This site posed a problem of mixed chemistry: arginines, acidic side chains, exposed hydrophobic groups and polar backbone all had to be accommodated by one antibody Fv. The target was a YdgH/BhsA/McbA-like domain containing protein from Serratia marcescens.

Target sequence: MKFKVILITLGLFSASAFSAQEITRSEIHQYNKTGNVSISSFRGSFDGALNELRNKVSNKGGEYYRVSSLATSGDSSHWSGTAVIYEKK

Starting Fv: VH: EVKLLESGPGLVAPSESLSITCTISGFSLTSHGVSWIRQPPGKGLEWLGVIKSSGSTDFNSLFKSRLSITRDNSKSQVFLEMDSLQTDDTAMYYCAKLKSVIYFDYWGQGTSVTVSS VL: EIVMTQSPKFMSTSIGDRVNITCKATQNVEIFLTWYQQKPGQSPQALIFLATNRATGVPARFTGSGSGTDFTLTINNVKSEDLADYFCLQLDNLPPTFGSGTKLEIK

Computed backbone of the complex, before any changes:
Amino acid sequence: MKFKVILITLGLFSASAFSAQEITRSEIHQYNKTGNVSISSFRGSFDGALNELRNKVSNKGGEYYRVSSLATSGDSSHWSGTAVIYEKK
Amino acid sequence: EVKLLESGPGLVAPSESLSITCTISGFSLTSHGVSWIRQPPGKGLEWLGVIKSSGSTDFNSLFKSRLSITRDNSKSQVFLEMDSLQTDDTAMYYCAKLKSVIYFDYWGQGTSVTVSS
Amino acid sequence: EIVMTQSPKFMSTSIGDRVNITCKATQNVEIFLTWYQQKPGQSPQALIFLATNRATGVPARFTGSGSGTDFTLTINNVKSEDLADYFCLQLDNLPPTFGSGTKLEIK
């Protein structure tokens, strides 16, 4: 089968399964800035902090983002940072 | 435990092709991209390209015409193919795990490739 | 392509000293600067990512600072195991580019 049904289903799953996608500076010219999100004293790992920023972007309906700051105090497990939200032009 | 291990031919004749396999464990190729980076003797590091978690690739434009990067997710392997090698392609070749789009957090031990007749 | 220039190229220091290694980018790379250590015969290992954050297991005597185009790796209380080459990496723009390197020797 070639199978229009399968392709349509995959397309729907792609659209419905989106998670905000991180982009590089070399890609920014293809996008418009639409907002930002931040975390403050987020307790967890670096991966947890990245996921929290991505989740906040997704919760605002953002499809694309770029981390603009993300740091902790020394060996602290409390992260603060910001991400910029983008949409395709 | 995250590990990467390169396996390559060691010695390649000029104008021949290079094939290197990166075998990974401790993470999934569908979760993190893998980059290829080389280090010529006594010189700095050169990024060759990446296969991203999506399966899409990006290449350094200096090498793009000669490079192919593919993977087998079920075998946890990434493959580097490079054509038309010359003596200045002699280097240590590394695969490295891409952490987000931020940096390479784990590197393989590298495999030495010498291009010589 | 963004050129990353490191200084100094070579440094000889004594145990207990403080060492500064700089990395300058030809374009703004914001905070997307990583410092690597490569000990003789080994592959690179991350020290500092996002300009200031120590990688897991890296001693507190390694610190990173800077943003934009000027970055510094500081090694306080140098130890004999710090004998290595040090490289910066920018991964803000493709292609990712590495600094020219700094060879640190211990007297």

All structures and binding changes here were computational predictions, not observations. Numbering ran sequentially along each chain, without an antibody scheme. Each design was made from the best so far, the incumbent, and its edits were carried forward only if it took that place.

## Design 1

Light-chain F32Y/L94I changed a CDR-L1 ring lying against target R66 and a CDR-L3 leucine grazing target S26. The pair was flagged as probably tighter than the start in the prediction, and became the incumbent. Y32 kept the packing and added a hydrogen bond to the target's V67 backbone, while I94 still only grazed S26. The new hydroxyl was the likelier cause, though neither edit was tested alone.

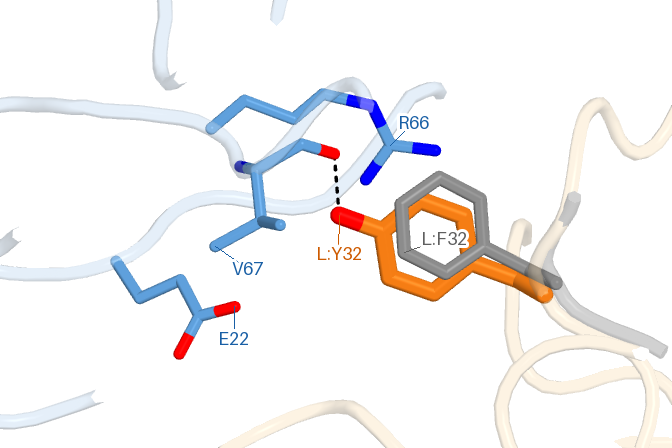
Light-chain F32Y, with the old side chain gray, the new one orange, and target E22, R66 and V67 blue. The close-ups each come from a single predicted structure, whose polar contacts are dashed; the description keeps to bonds found in a majority of the models.

## Design 2

Light-chain I31V shortened a CDR-L1 residue resting on target S69. Judged against the incumbent, its predicted hold was firmer, and the edit was kept. V31 only brushed target S68 and S69, so the contacts did not explain the gain.

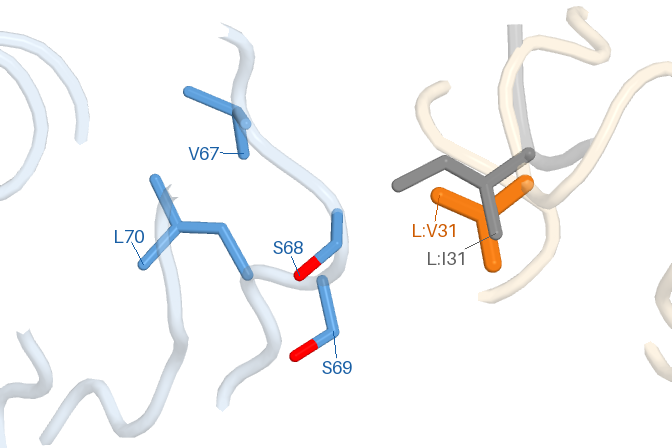
Light-chain I31V beside target V67 to L70.

## Design 3

Light-chain E30Q/V31S/D92W replaced that valine and two acids, in CDR-L1 and CDR-L3, each salt-bridged to target R25 and R66. The computed outcome was strongly negative for binding. No reliable structure emerged, but removing two negative charges opposite the arginines was a plausible cause.

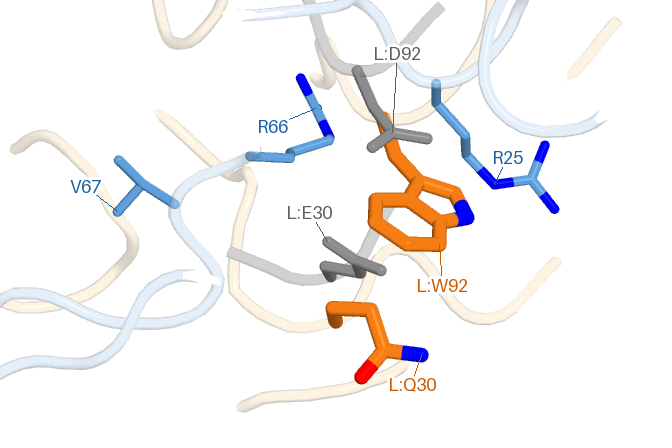
Light-chain E30Q/D92W with target R25, R66 and V67.

## Design 4

Light-chain I94N altered a residue that by now lay against target S26 and hydrogen-bonded to it through its own backbone. The predicted call was flat binding, so I94 stayed. Asparagine kept both contacts, and heavy-chain K52 gained a salt bridge to target E27. A bond made by backbone probably left some freedom in the side chain.

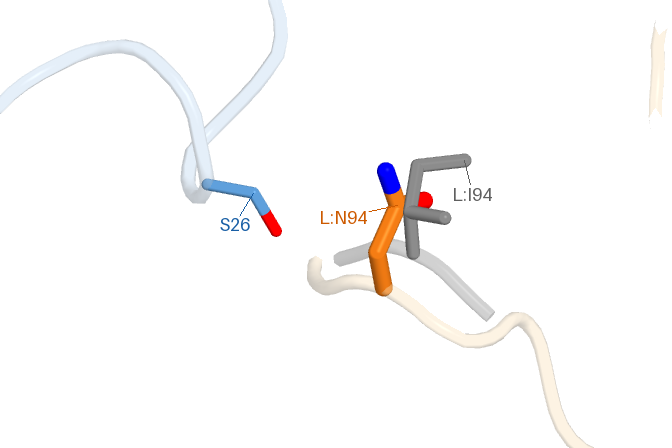
Light-chain I94N beside target S26.

## Design 5

Heavy-chain V101L lengthened a CDR-H3 residue touching target E22 and T24. In the modelled complex this was an affinity-enhancing change, and it was carried forward. L101 lay against target E22 and I23, suggesting that its longer reach suited this loop.

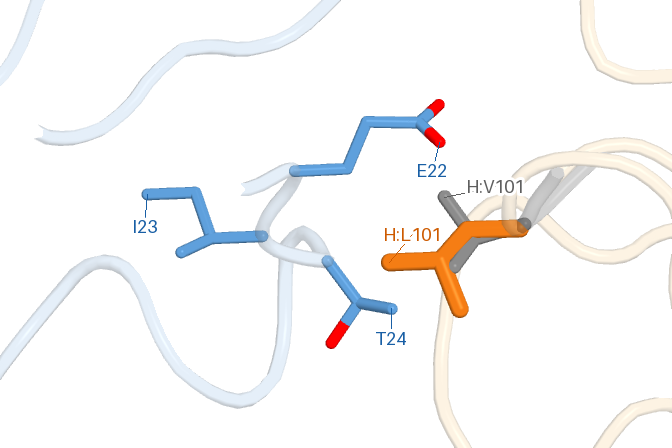
Heavy-chain V101L with target E22, I23 and T24.

## Design 6

Heavy-chain K99M/S100G, in CDR-H3, came with light-chain N28Y, in CDR-L1. K99 had touched target F46 and salt-bridged to D47, S100 had hydrogen-bonded to target E22, and N28 had grazed target R25. The prediction flagged the set as probably tighter than the incumbent, and all three edits were kept.

M99 lay against target F46 and D47, G100 made only glancing contact with target E22 and L50, and Y28 settled against target R25, where light-chain E30 lost its packing. Heavy-chain H32 gained a hydrogen bond to D47, and heavy-chain Y103 met F46. Added packing may have outweighed the lost polar contacts, but no single edit could be credited.

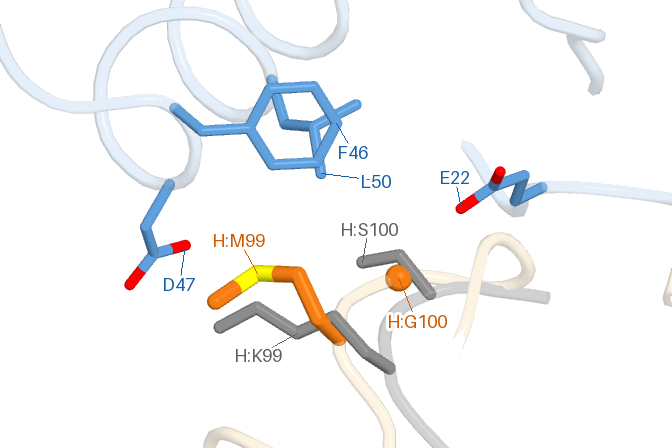
Heavy-chain K99M/S100G with target E22, F46, D47 and L50.

## Design 7

Light-chain D92Q changed the aspartate that salt-bridged to target R25 and R66, and that also met R25 through packing and a backbone-to-backbone hydrogen bond. Against the incumbent, its predicted hold was much looser. Q92 kept those last two contacts and hydrogen-bonded to R66, but both salt bridges disappeared. Light-chain E30 also lost its bridge to R25, and light-chain N93 its bonds to target S26. A neutral amide apparently could not replace the charge.

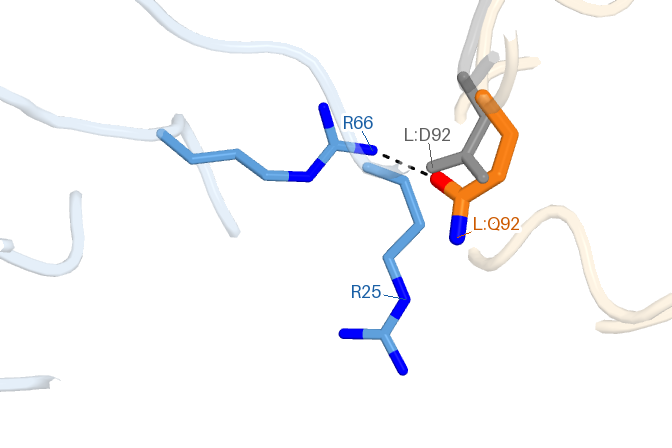
Light-chain D92Q with target R25 and R66.

## Design 8

Heavy-chain H32Y replaced a CDR-H1 histidine hydrogen-bonded to target D47. The computed outcome was flat for binding, and H32 remained. Tyrosine also bonded to D47 and added some packing, so either ring seemed able to serve this acid.

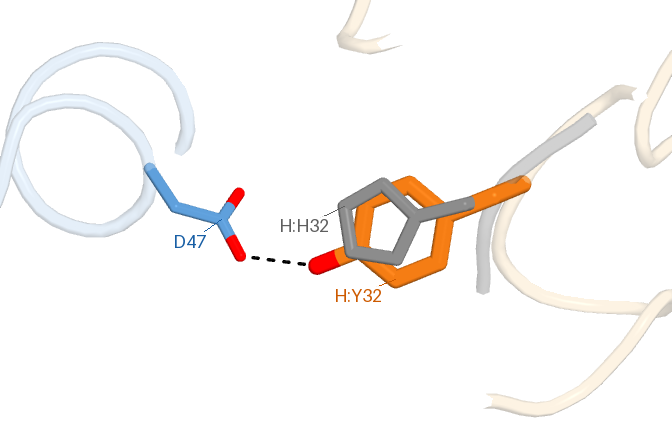
Heavy-chain H32Y beside target D47.

## Design 9

Heavy-chain L101I accompanied light-chain Y32K/D92S. On the target, L101 had touched E22 and I23, Y32 had engaged R66 and V67, and D92 had bridged both arginines. The call was that predicted binding fell sharply. I101 lost I23, S92 formed no salt bridges, and K32 kept the V67 bond but put a positive charge near R66. Poorer charge pairing probably contributed, though the effects could not be separated.

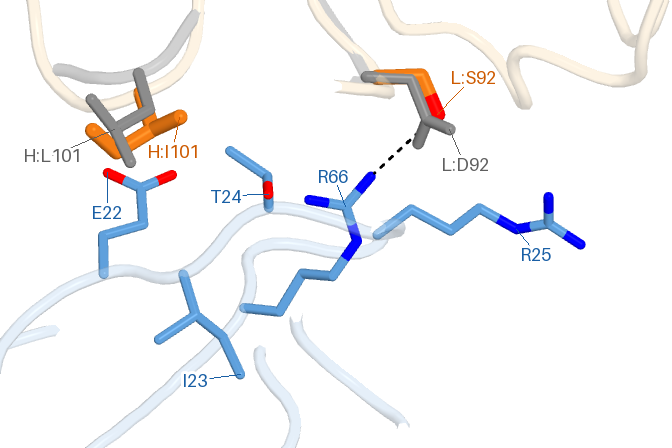
Light-chain D92S and heavy-chain L101I with target E22 to R25 and R66.

## Design 10

Light-chain Y28L/L50N/D92N altered the ring on target R25, the CDR-L2 leucine on target F46, and the bridging aspartate. For the complex, this was predicted to be a strongly affinity-reducing change. The binder could not be placed with confidence, so lost charge and lost hydrophobic contact were only candidate explanations.

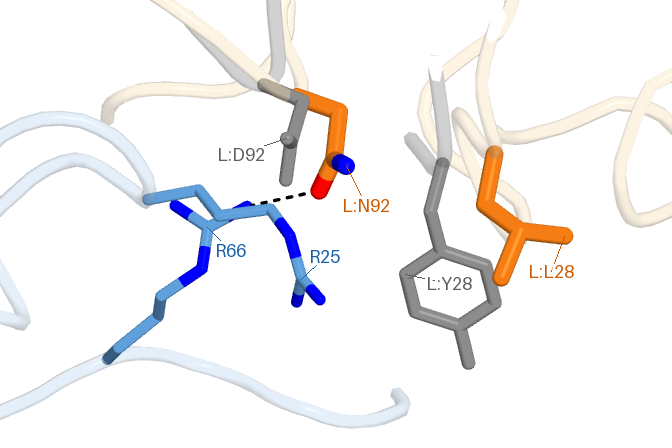
Light-chain Y28L/D92N with target R25 and R66.

## Design 11

Light-chain V31I/N93D changed a valine skimming target S68 and a CDR-L3 asparagine hydrogen-bonded to target S26. Its modelled binding was flagged as probably indistinguishable from the incumbent's, and neither edit was kept. I31 regained target S69, while D93 bonded to target T24 and S26 and light-chain I94 lost its S26 bond. Since valine had earlier beaten isoleucine, opposing effects may have cancelled.

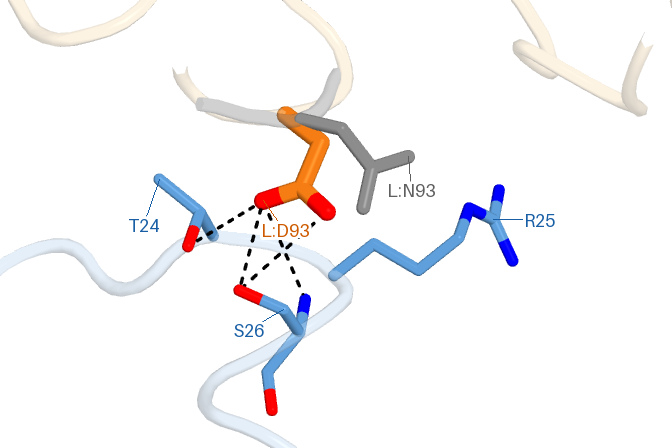
Light-chain N93D with target T24, R25 and S26.

## Design 12

Heavy-chain G100A added a methyl where glycine barely reached target E22 and L50, and light-chain D92E lengthened the acid paired with target R25 and R66. Judged against the incumbent, the expected hold was far looser. There was no dependable structure to inspect. Keeping the charge was not enough here: glutamate may have misplaced it, alanine may have strained the loop, or both.

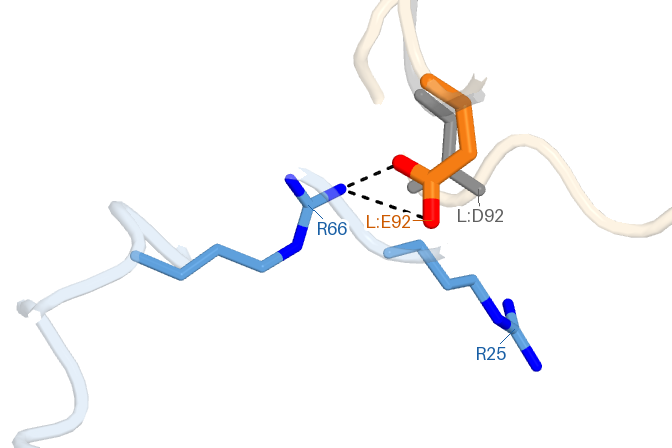
Light-chain D92E with target R25 and R66.

## Design 13

Heavy-chain L101P replaced the leucine that lay against target E22 and I23 and bonded to E22 through its backbone. The computed outcome was heavily negative for binding, with no trustworthy structure. Proline lacks a backbone NH and restricts loop shape, and either property could have disrupted this contact.

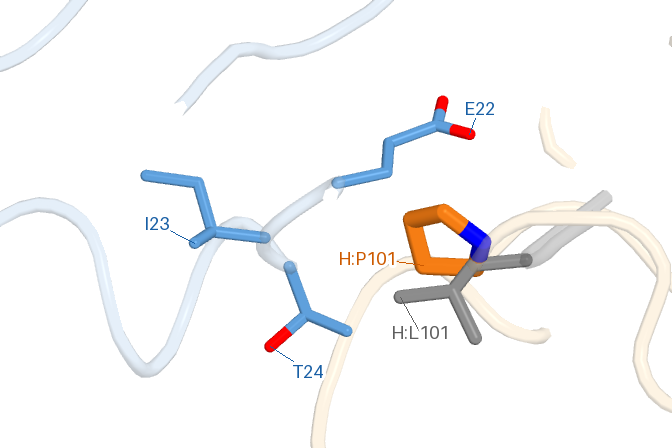
Heavy-chain L101P with target E22, I23 and T24.

## Design 14

Light-chain L50M/N53E/D92G changed the leucine on target F46, the bridging aspartate, and a CDR-L2 asparagine that touched target A71 and W79 and bonded to the L70 and T72 backbone. The predicted call put binding far down. M50 kept F46, E53 kept its neighbours but lost the L70 bond, and G92 lost both salt bridges. The missing bridges probably accounted for part of the decline.

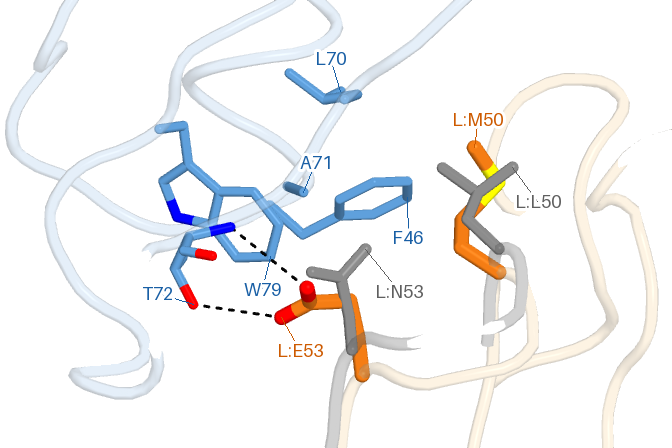
Light-chain L50M/N53E with target F46, L70, A71, T72 and W79.

## Design 15

Light-chain D92G alone removed the side chain bridging target R25 and R66. In the modelled complex it was an affinity-reducing change. G92 retained only the backbone bond to R25, again pointing to the value of the charge. The loss was milder than with glutamine, for reasons the contacts left unclear. It was also milder than in design 14, suggesting that L50M/N53E had added a cost there.

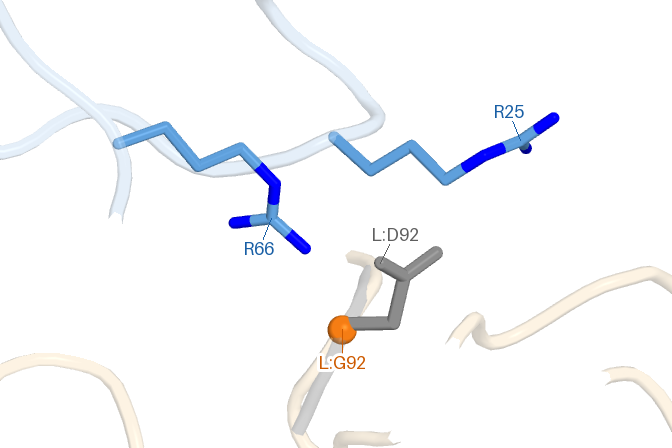
Light-chain D92G with target R25 and R66.

## Design 16

Light-chain Y32F/L50V removed the hydroxyl from the ring engaging target R66 and V67, and shortened the leucine on target F46. Its predicted hold was much looser than the incumbent's. F32 lost both contacts and met target S68 instead. V50 still touched F46, but light-chain N53 lost target L70 and A71. This agreed with design 1 in suggesting a useful hydroxyl, although valine may have shared the blame.

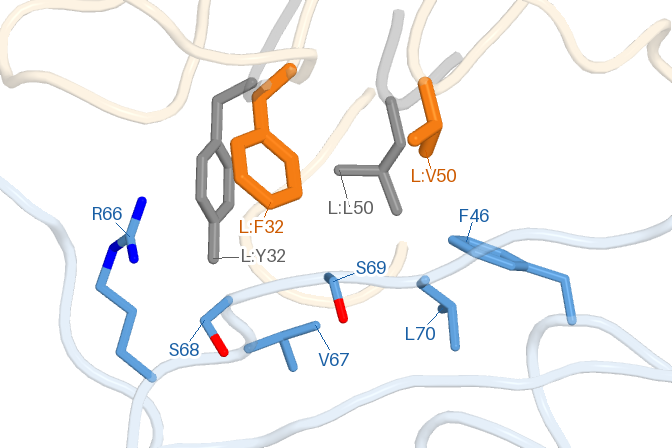
Light-chain Y32F/L50V with target F46 and R66 to L70.

## Design 17

Heavy-chain L101I and light-chain L50F replaced two leucines, the first on target E22 and I23 and the second on target F46. Computed against the incumbent, the outcome was negative for binding. I101 kept its contacts and added target T24, whereas F50 left F46 for target V67, S69 and L70. Light-chain N93 and I94 also lost bonds to target S26. The larger ring may have fitted poorly, but it was not tested alone.

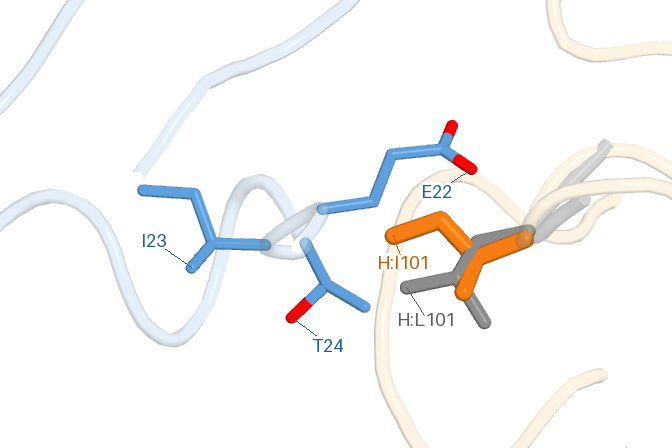
Heavy-chain L101I with target E22, I23 and T24.

## What the predictions favored

Design 6 was the overall best, with a confidently modelled interface and far better predicted binding than the start. It carried heavy-chain K99M/S100G/V101L and light-chain N28Y/I31V/F32Y/L94I.

Final Fv: VH: EVKLLESGPGLVAPSESLSITCTISGFSLTSHGVSWIRQPPGKGLEWLGVIKSSGSTDFNSLFKSRLSITRDNSKSQVFLEMDSLQTDDTAMYYCAKLMGLIYFDYWGQGTSVTVSS VL: EIVMTQSPKFMSTSIGDRVNITCKATQYVEVYLTWYQQKPGQSPQALIFLATNRATGVPARFTGSGSGTDFTLTINNVKSEDLADYFCLQLDNIPPTFGSGTKLEIK

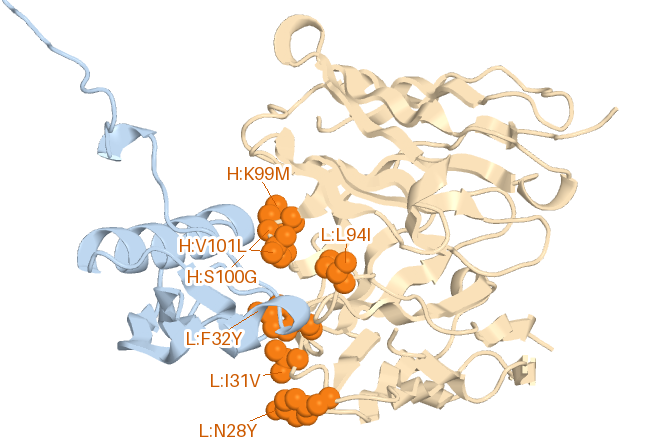
The final complex, with the target pale blue, the binder pale orange, and side chains differing from the start as orange spheres.

The predictions favored acids and aromatic rings facing target R25 and R66: light-chain D92 most clearly, accompanied by E30, Y28 and Y32, whose hydroxyl could reach the target's V67 backbone. Target F46 was met by hydrophobic side chains, namely heavy-chain M99, I102 and Y103 and light-chain F49 and L50, while the amide of light-chain N53 suited the target backbone at L70 and T72. Leucine was preferred at heavy-chain 101, and valine at light-chain 31. Heavy-chain 32 tolerated tyrosine and light-chain 94 asparagine, without gain.

The clearest things to avoid were losing the aspartate at light-chain 92 and placing proline at heavy-chain 101. Replacing light-chain L50 or Y32, including with a lysine beside target R66, was also disfavored, though that evidence came only from combined edits.